# Fitting a minibinder to a ClpS domain

The site posed a mixed chemical problem: a binder had to cover nonpolar helical side chains, satisfy exposed backbone groups and accommodate many lysines. The target was an adaptor protein ClpS core domain-containing protein from the Bacteroidota/Chlorobiota group. Every structure and binding verdict here came from computation rather than experiment.

Target sequence: MTSKEIKRKQSGNPGNDSAKDNFLILHNDNVHSFDYVTHALIEICEHTFEQASQCTLITHYKGKCDIKKGGLKALKPLKDALTERNLNATIN

Starting minibinder, 93 residues: NISAEEVLREALVLLDFQKDEDKGSLWMRLAVIMPTPKGIHVFEANYDLDGESLDEIFEEFRRELVEDLREYGVEEPERVAEEVVRRLRRRLQ

Each candidate was made from the best design so far and compared with it. Residues belong to the binder unless marked as the target's.

## Candidate 1: Gln18Gly/Gly39Thr

Gln18, in the first strand, grazed several target residues, including Gln51 and Ile67, while loop residue Gly39 brushed target Thr2. The pair was predicted to impair binding severely. No reliable complex emerged; glycine may have loosened the strand, or threonine strained the loop.

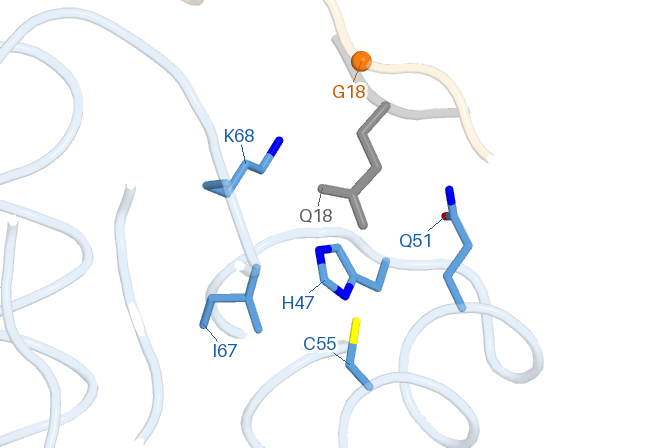
Gln18Gly (old side chain gray, new orange) with target His47, Gln51, Cys55, Ile67 and Lys68 (blue). Only one of the repeated predictions is pictured each time, with dashes for its possible hydrogen bonds; a bond that most other predictions lack is treated as absent in the text.

## Candidate 2: Glu52Met/Glu60Ala

Loop residue Glu52 and second-helix Glu60 both formed salt bridges with target Lys9. Replacing them was predicted to be harmless but brought no gain. Met52 only skimmed target Arg8 and Lys9, and Ala60 lost contact, suggesting that these bridges were dispensable.

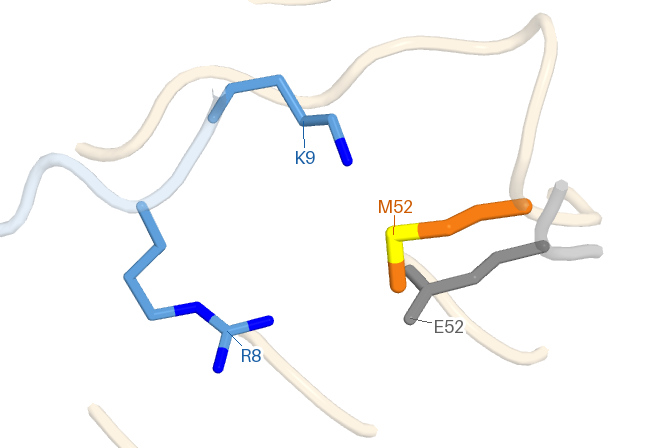
Glu52Met with target Arg8 and Lys9.

## Candidate 3: Gln18Phe/Glu60Ala

Gln18 lay loosely beside target Ile67 and Lys68, and Glu60 paired with target Lys9. These mutations were predicted to be harmful. Phe18 settled against target Phe23 and Lys69, while Trp27 lost the former and Asp48 its bridge to the latter. Since Glu60Ala had been tolerated before, competition from the new ring seemed the likelier cause.

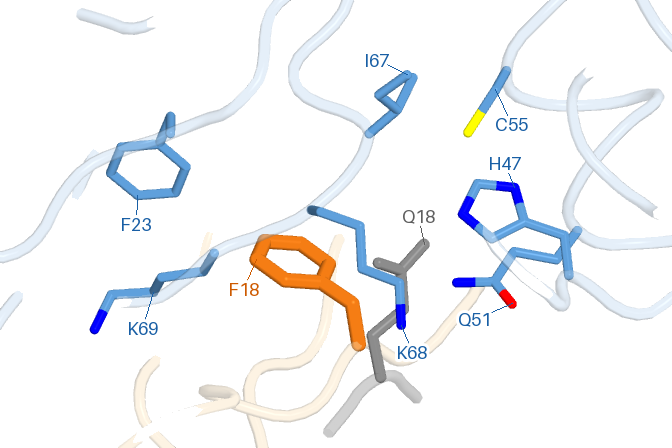
Gln18Phe with target residues including Phe23, Ile67, Lys68 and Lys69.

## Candidate 4: Leu15Val/Arg29Asp

The first-strand backbone at Leu15 hydrogen-bonded to target Gln54. Second-strand Arg29 rested on target Ile58 and bonded to the backbone of target Asp66. This combination was predicted to be very harmful, and no dependable binding geometry remained. Aspartate probably lacked arginine's reach and hydrogen-bond donors, although valine may have contributed.

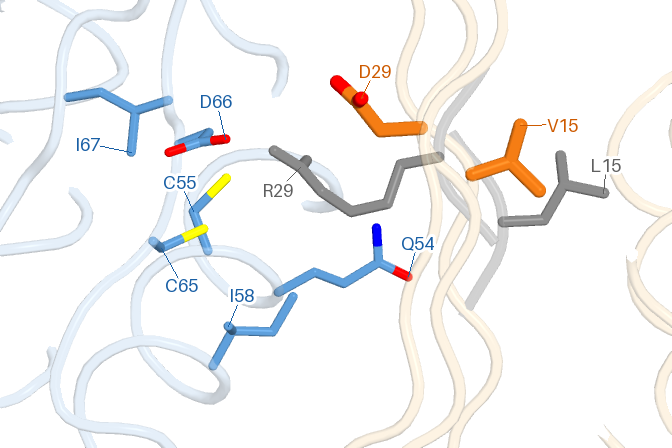
Arg29Asp and Leu15Val with target residues including Gln54, Ile58 and Asp66.

## Candidate 5: Gly51Glu/Arg91Lys

Loop residue Gly51 brushed target Ser11, and third-helix Arg91 grazed target Gln54. Together the mutations were predicted to improve binding, and both were carried forward. Glu51 remained marginal, Lys91 had no stable partner, and Ala45 gained contact with target Lys7 as hydrogen bonds to target Thr2 disappeared. These contacts did not explain the gain.

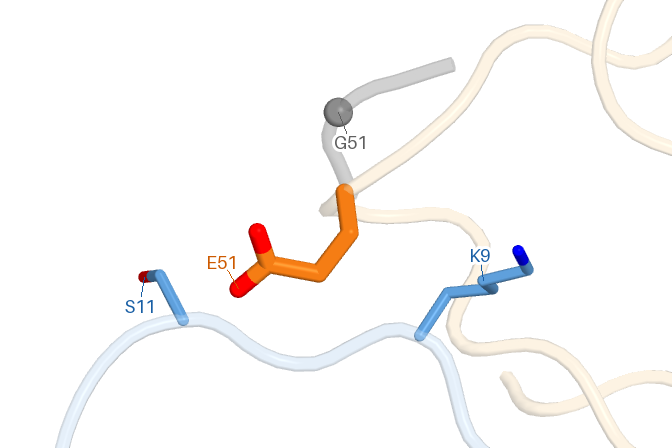
Gly51Glu with target Lys9 and Ser11.

## Candidate 6: Glu44Thr

Glu44, in the third strand, formed a salt bridge with target Lys62. Threonine was predicted to be helpful and was kept. It hydrogen-bonded to that lysine, and its backbone paired with target Lys4 and Ile6, as Glu44's had in the starting design. Its β-branched side chain favors extended backbones and plausibly steadied this pairing.

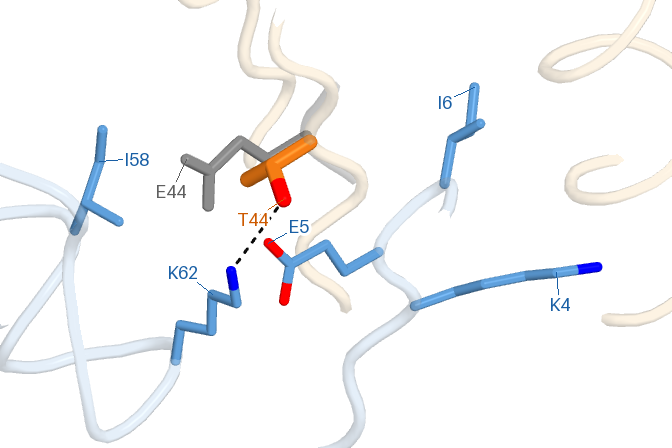
Glu44Thr with target Lys4, Glu5, Ile6, Ile58 and Lys62.

## Candidate 7: Thr44Glu/Ala45Leu

Thr44 bonded to target Lys4, Ile6 and Lys62, and neighboring Ala45 touched target Ile6. The mutations were predicted to impair binding. Glu44 recovered its salt bridge but lost the backbone pairing, and Leu45 merely skimmed target Lys7. Losing threonine could have accounted for the result, leaving leucine's role uncertain.

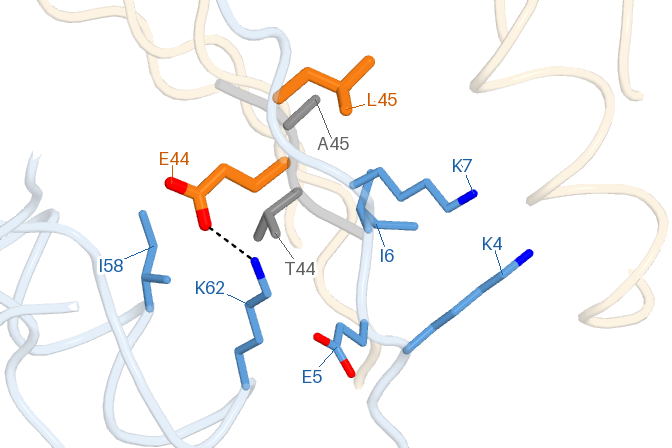
Thr44Glu and Ala45Leu with target residues including Ile6, Lys7 and Lys62.

## Candidate 8: Lys91Arg

Lys91 had no lasting target contact. Restoring arginine was predicted to be neutral, so lysine stayed. Arg91 formed a salt bridge with target Glu50 to no evident benefit, hinting that Gly51Glu had mattered more in candidate 5.

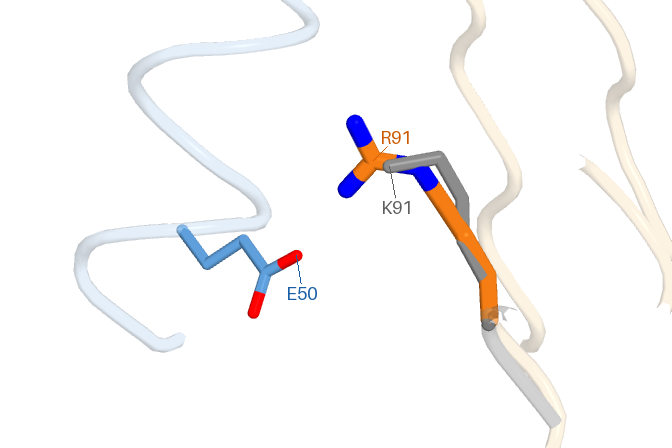
Lys91Arg with target Glu50, the old binder overlaid on the new pose.

## Candidate 9: Glu64Asp/Leu69Ala

In the second helix, Glu64 leaned on target Ile6, while Leu69 had no regular target partner. Shortening both was predicted to leave binding about the same. Asp64 still reached target Ile6, which may explain the tolerance.

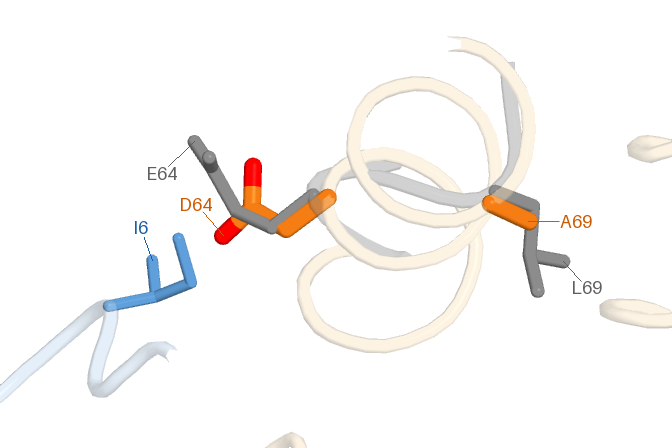
Glu64Asp and Leu69Ala with target Ile6.

## Candidate 10: Leu14His/Ile40Met

First-strand Leu14 lay against target Gln54 and Ile58, and third-strand Ile40 against target Tyr61. A large impairment of binding was predicted. Met40 preserved isoleucine's contacts, but His14 lost target Ile58, and Leu15 lost its bond to target Gln54. A polar ring on this nonpolar patch was the likelier problem, though it was not tested alone.

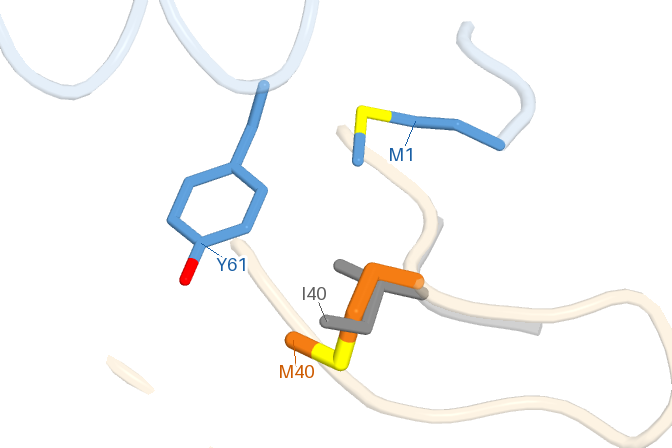
Ile40Met with target Met1 and Tyr61.

## Candidate 11: Lys23Arg/Thr44Glu

Loop residue Lys23 formed a salt bridge with target Asp21, and Thr44 paired with target Lys4 and Ile6. Changing both was predicted to be strongly harmful. Arg23 traded its bridge for bonds to the backbone of target Ser11 and Ala19, while Glu44 again lost the strand pairing. The two losses may have compounded.

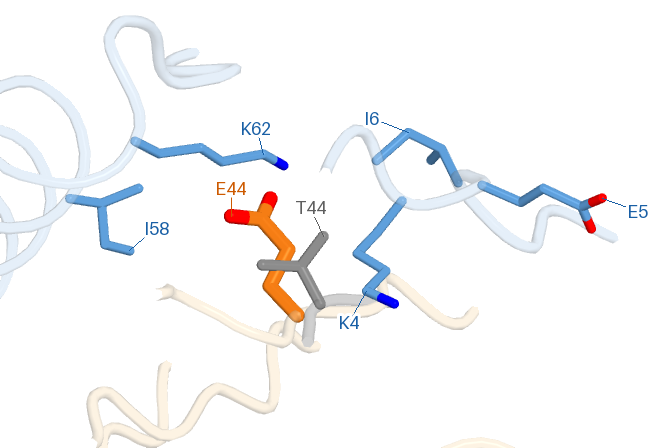
Thr44Glu with target Lys4, Glu5, Ile6, Ile58 and Lys62.

## Candidate 12: Tyr72Gln

Second-helix Tyr72 rested against target Thr2. Glutamine was predicted to be harmless, without advantage. It scarcely reached that threonine, suggesting that the ring had contributed little.

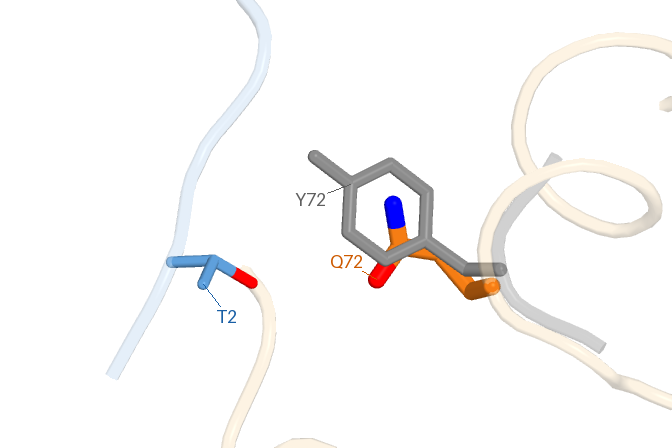
Tyr72Gln with target Thr2.

## Candidate 13: His41Trp/Asp48Glu

In the third strand, His41 hydrogen-bonded to target Thr2 and lay along target Ser3 and Lys4, while Asp48 bridged to target Lys69. The pair was predicted to impair binding greatly. Neither replacement held a target contact. The larger side chains may have disturbed the strand's fit, but their effects could not be separated.

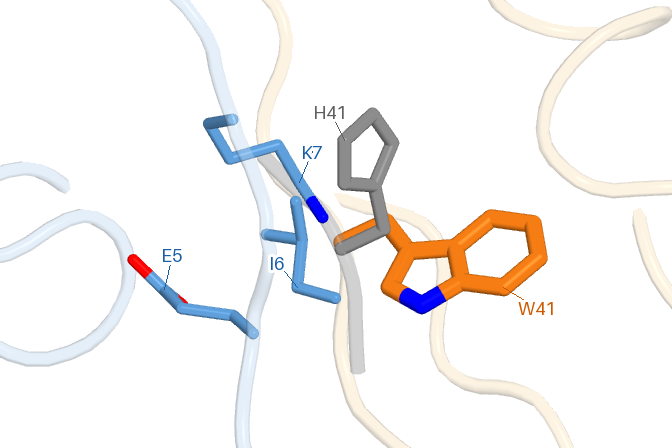
His41Trp with target Glu5, Ile6 and Lys7, the old binder overlaid on the new pose.

## Candidate 14: Phe17Ile/Glu52Met

First-strand Phe17 grazed target Gln51, and Glu52 by then had no stable target partner. These mutations were predicted to be helpful, and both entered the best design so far. Neither made new contacts, and hydrogen bonds to target Thr2 were lost, so the interface offered no explanation. Isoleucine's preference for strands was one possibility.

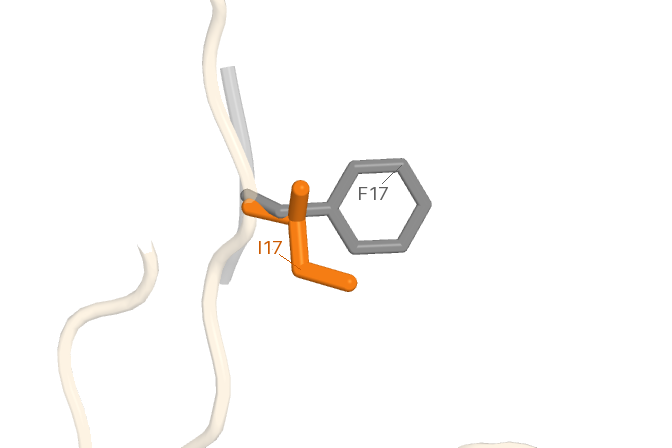
Phe17Ile, with no target residue near enough to draw.

## Candidate 15: Lys38Phe

Loop residue Lys38 made no persistent contact with the target. Binding was predicted to be essentially unchanged. Phenylalanine found no partner either, consistent with a peripheral position.

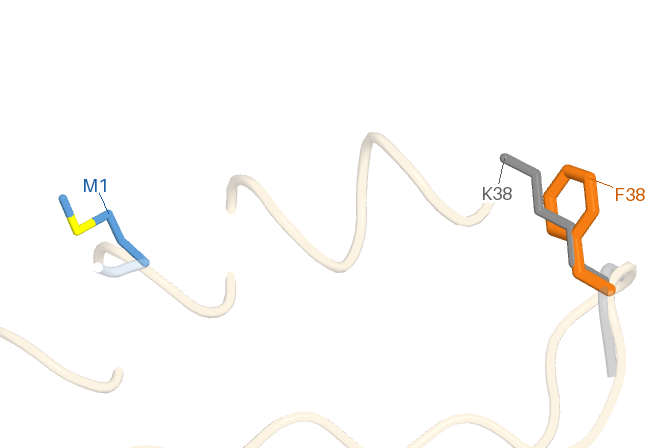
Lys38Phe with target Met1.

## Candidate 16: Glu71Asp

Glu71, in the second helix, only brushed target Thr2. The mutation was predicted to be neutral. The shorter aspartate gave up that contact, which had probably been too faint to matter.

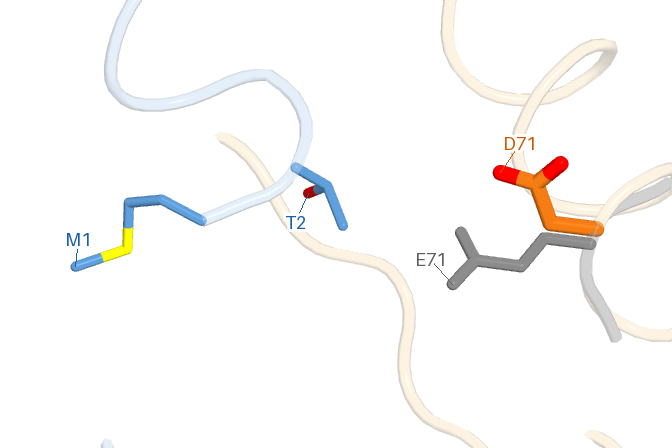
Glu71Asp with target Met1 and Thr2.

## Candidate 17: Glu21Leu/Tyr72Asn

Loop residue Glu21 bridged to target Lys68 and shared a backbone hydrogen bond with target Lys69; Tyr72 skimmed target Thr2. The pair was predicted to be harmless but no better. Asn72 lost contact, while Leu21 kept the backbone bond and nestled against target Lys68 and Ala74, perhaps offsetting the lost salt bridge.

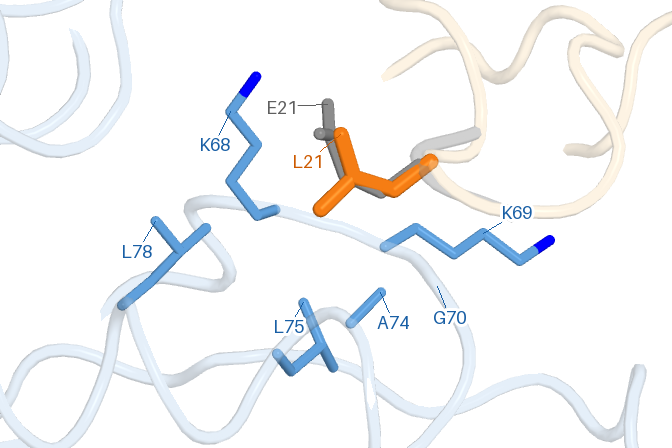
Glu21Leu with target residues including Lys68, Lys69 and Ala74.

## Candidate 18: Glu60Tyr

Glu60 lightly touched target Ile6. Tyrosine was predicted to make little difference to binding. Its ring lay against target Ile6 and Arg8, so extra contact here apparently added little.

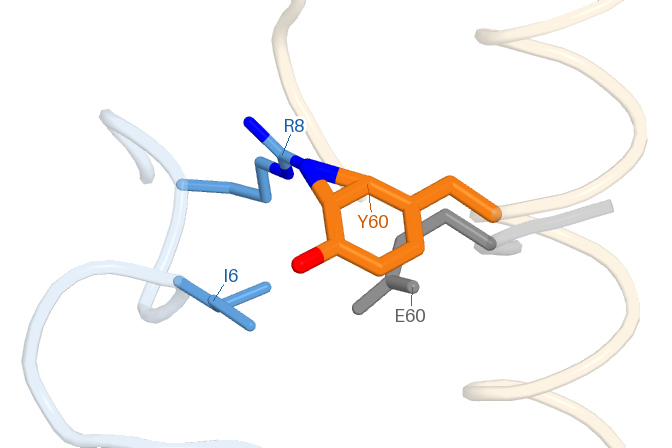
Glu60Tyr with target Ile6 and Arg8.

## The resulting design and the target's preferences

Candidate 14 was the best overall. It carried Phe17Ile/Glu44Thr/Gly51Glu/Glu52Met/Arg91Lys, a set predicted to improve binding greatly over the start.

Final sequence: NISAEEVLREALVLLDIQKDEDKGSLWMRLAVIMPTPKGIHVFTANYDLDEMSLDEIFEEFRRELVEDLREYGVEEPERVAEEVVRRLRRKLQ

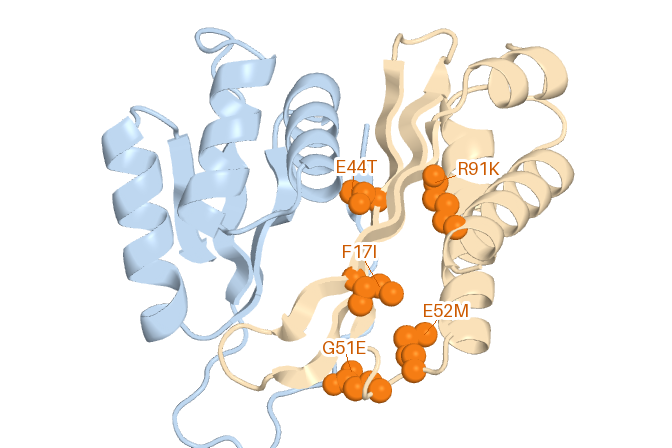
The final complex, with the target pale blue, the binder pale orange and side chains that differ from the start as orange spheres.

The predictions favored an interface carried mainly by the binder's strands. Nonpolar Leu14, Ala31, Ile33, Ile40 and Val42 covered the target helix around Ile58 and Tyr61, and aromatic Trp27 met target Phe23. The hydrogen-bond donors Gln18 and Arg29 reached the backbone of target Ile67 and Asp66, respectively. Lys23 and Asp48 supplied complementary charges for target Asp21 and Lys69. The only improvement isolated by a single mutation was threonine over glutamate at position 44, beside target Lys62.

The predictions disfavored glycine or phenylalanine at 18, histidine at 14, aspartate at 29 and larger residues at 41 and 48, although each was seen only alongside another mutation. Positions 21, 38, 60, 64, 69, 71, 72 and 91 tolerated the substitutions tried, and adding a salt bridge or an aromatic contact at the periphery brought no predicted gain in binding.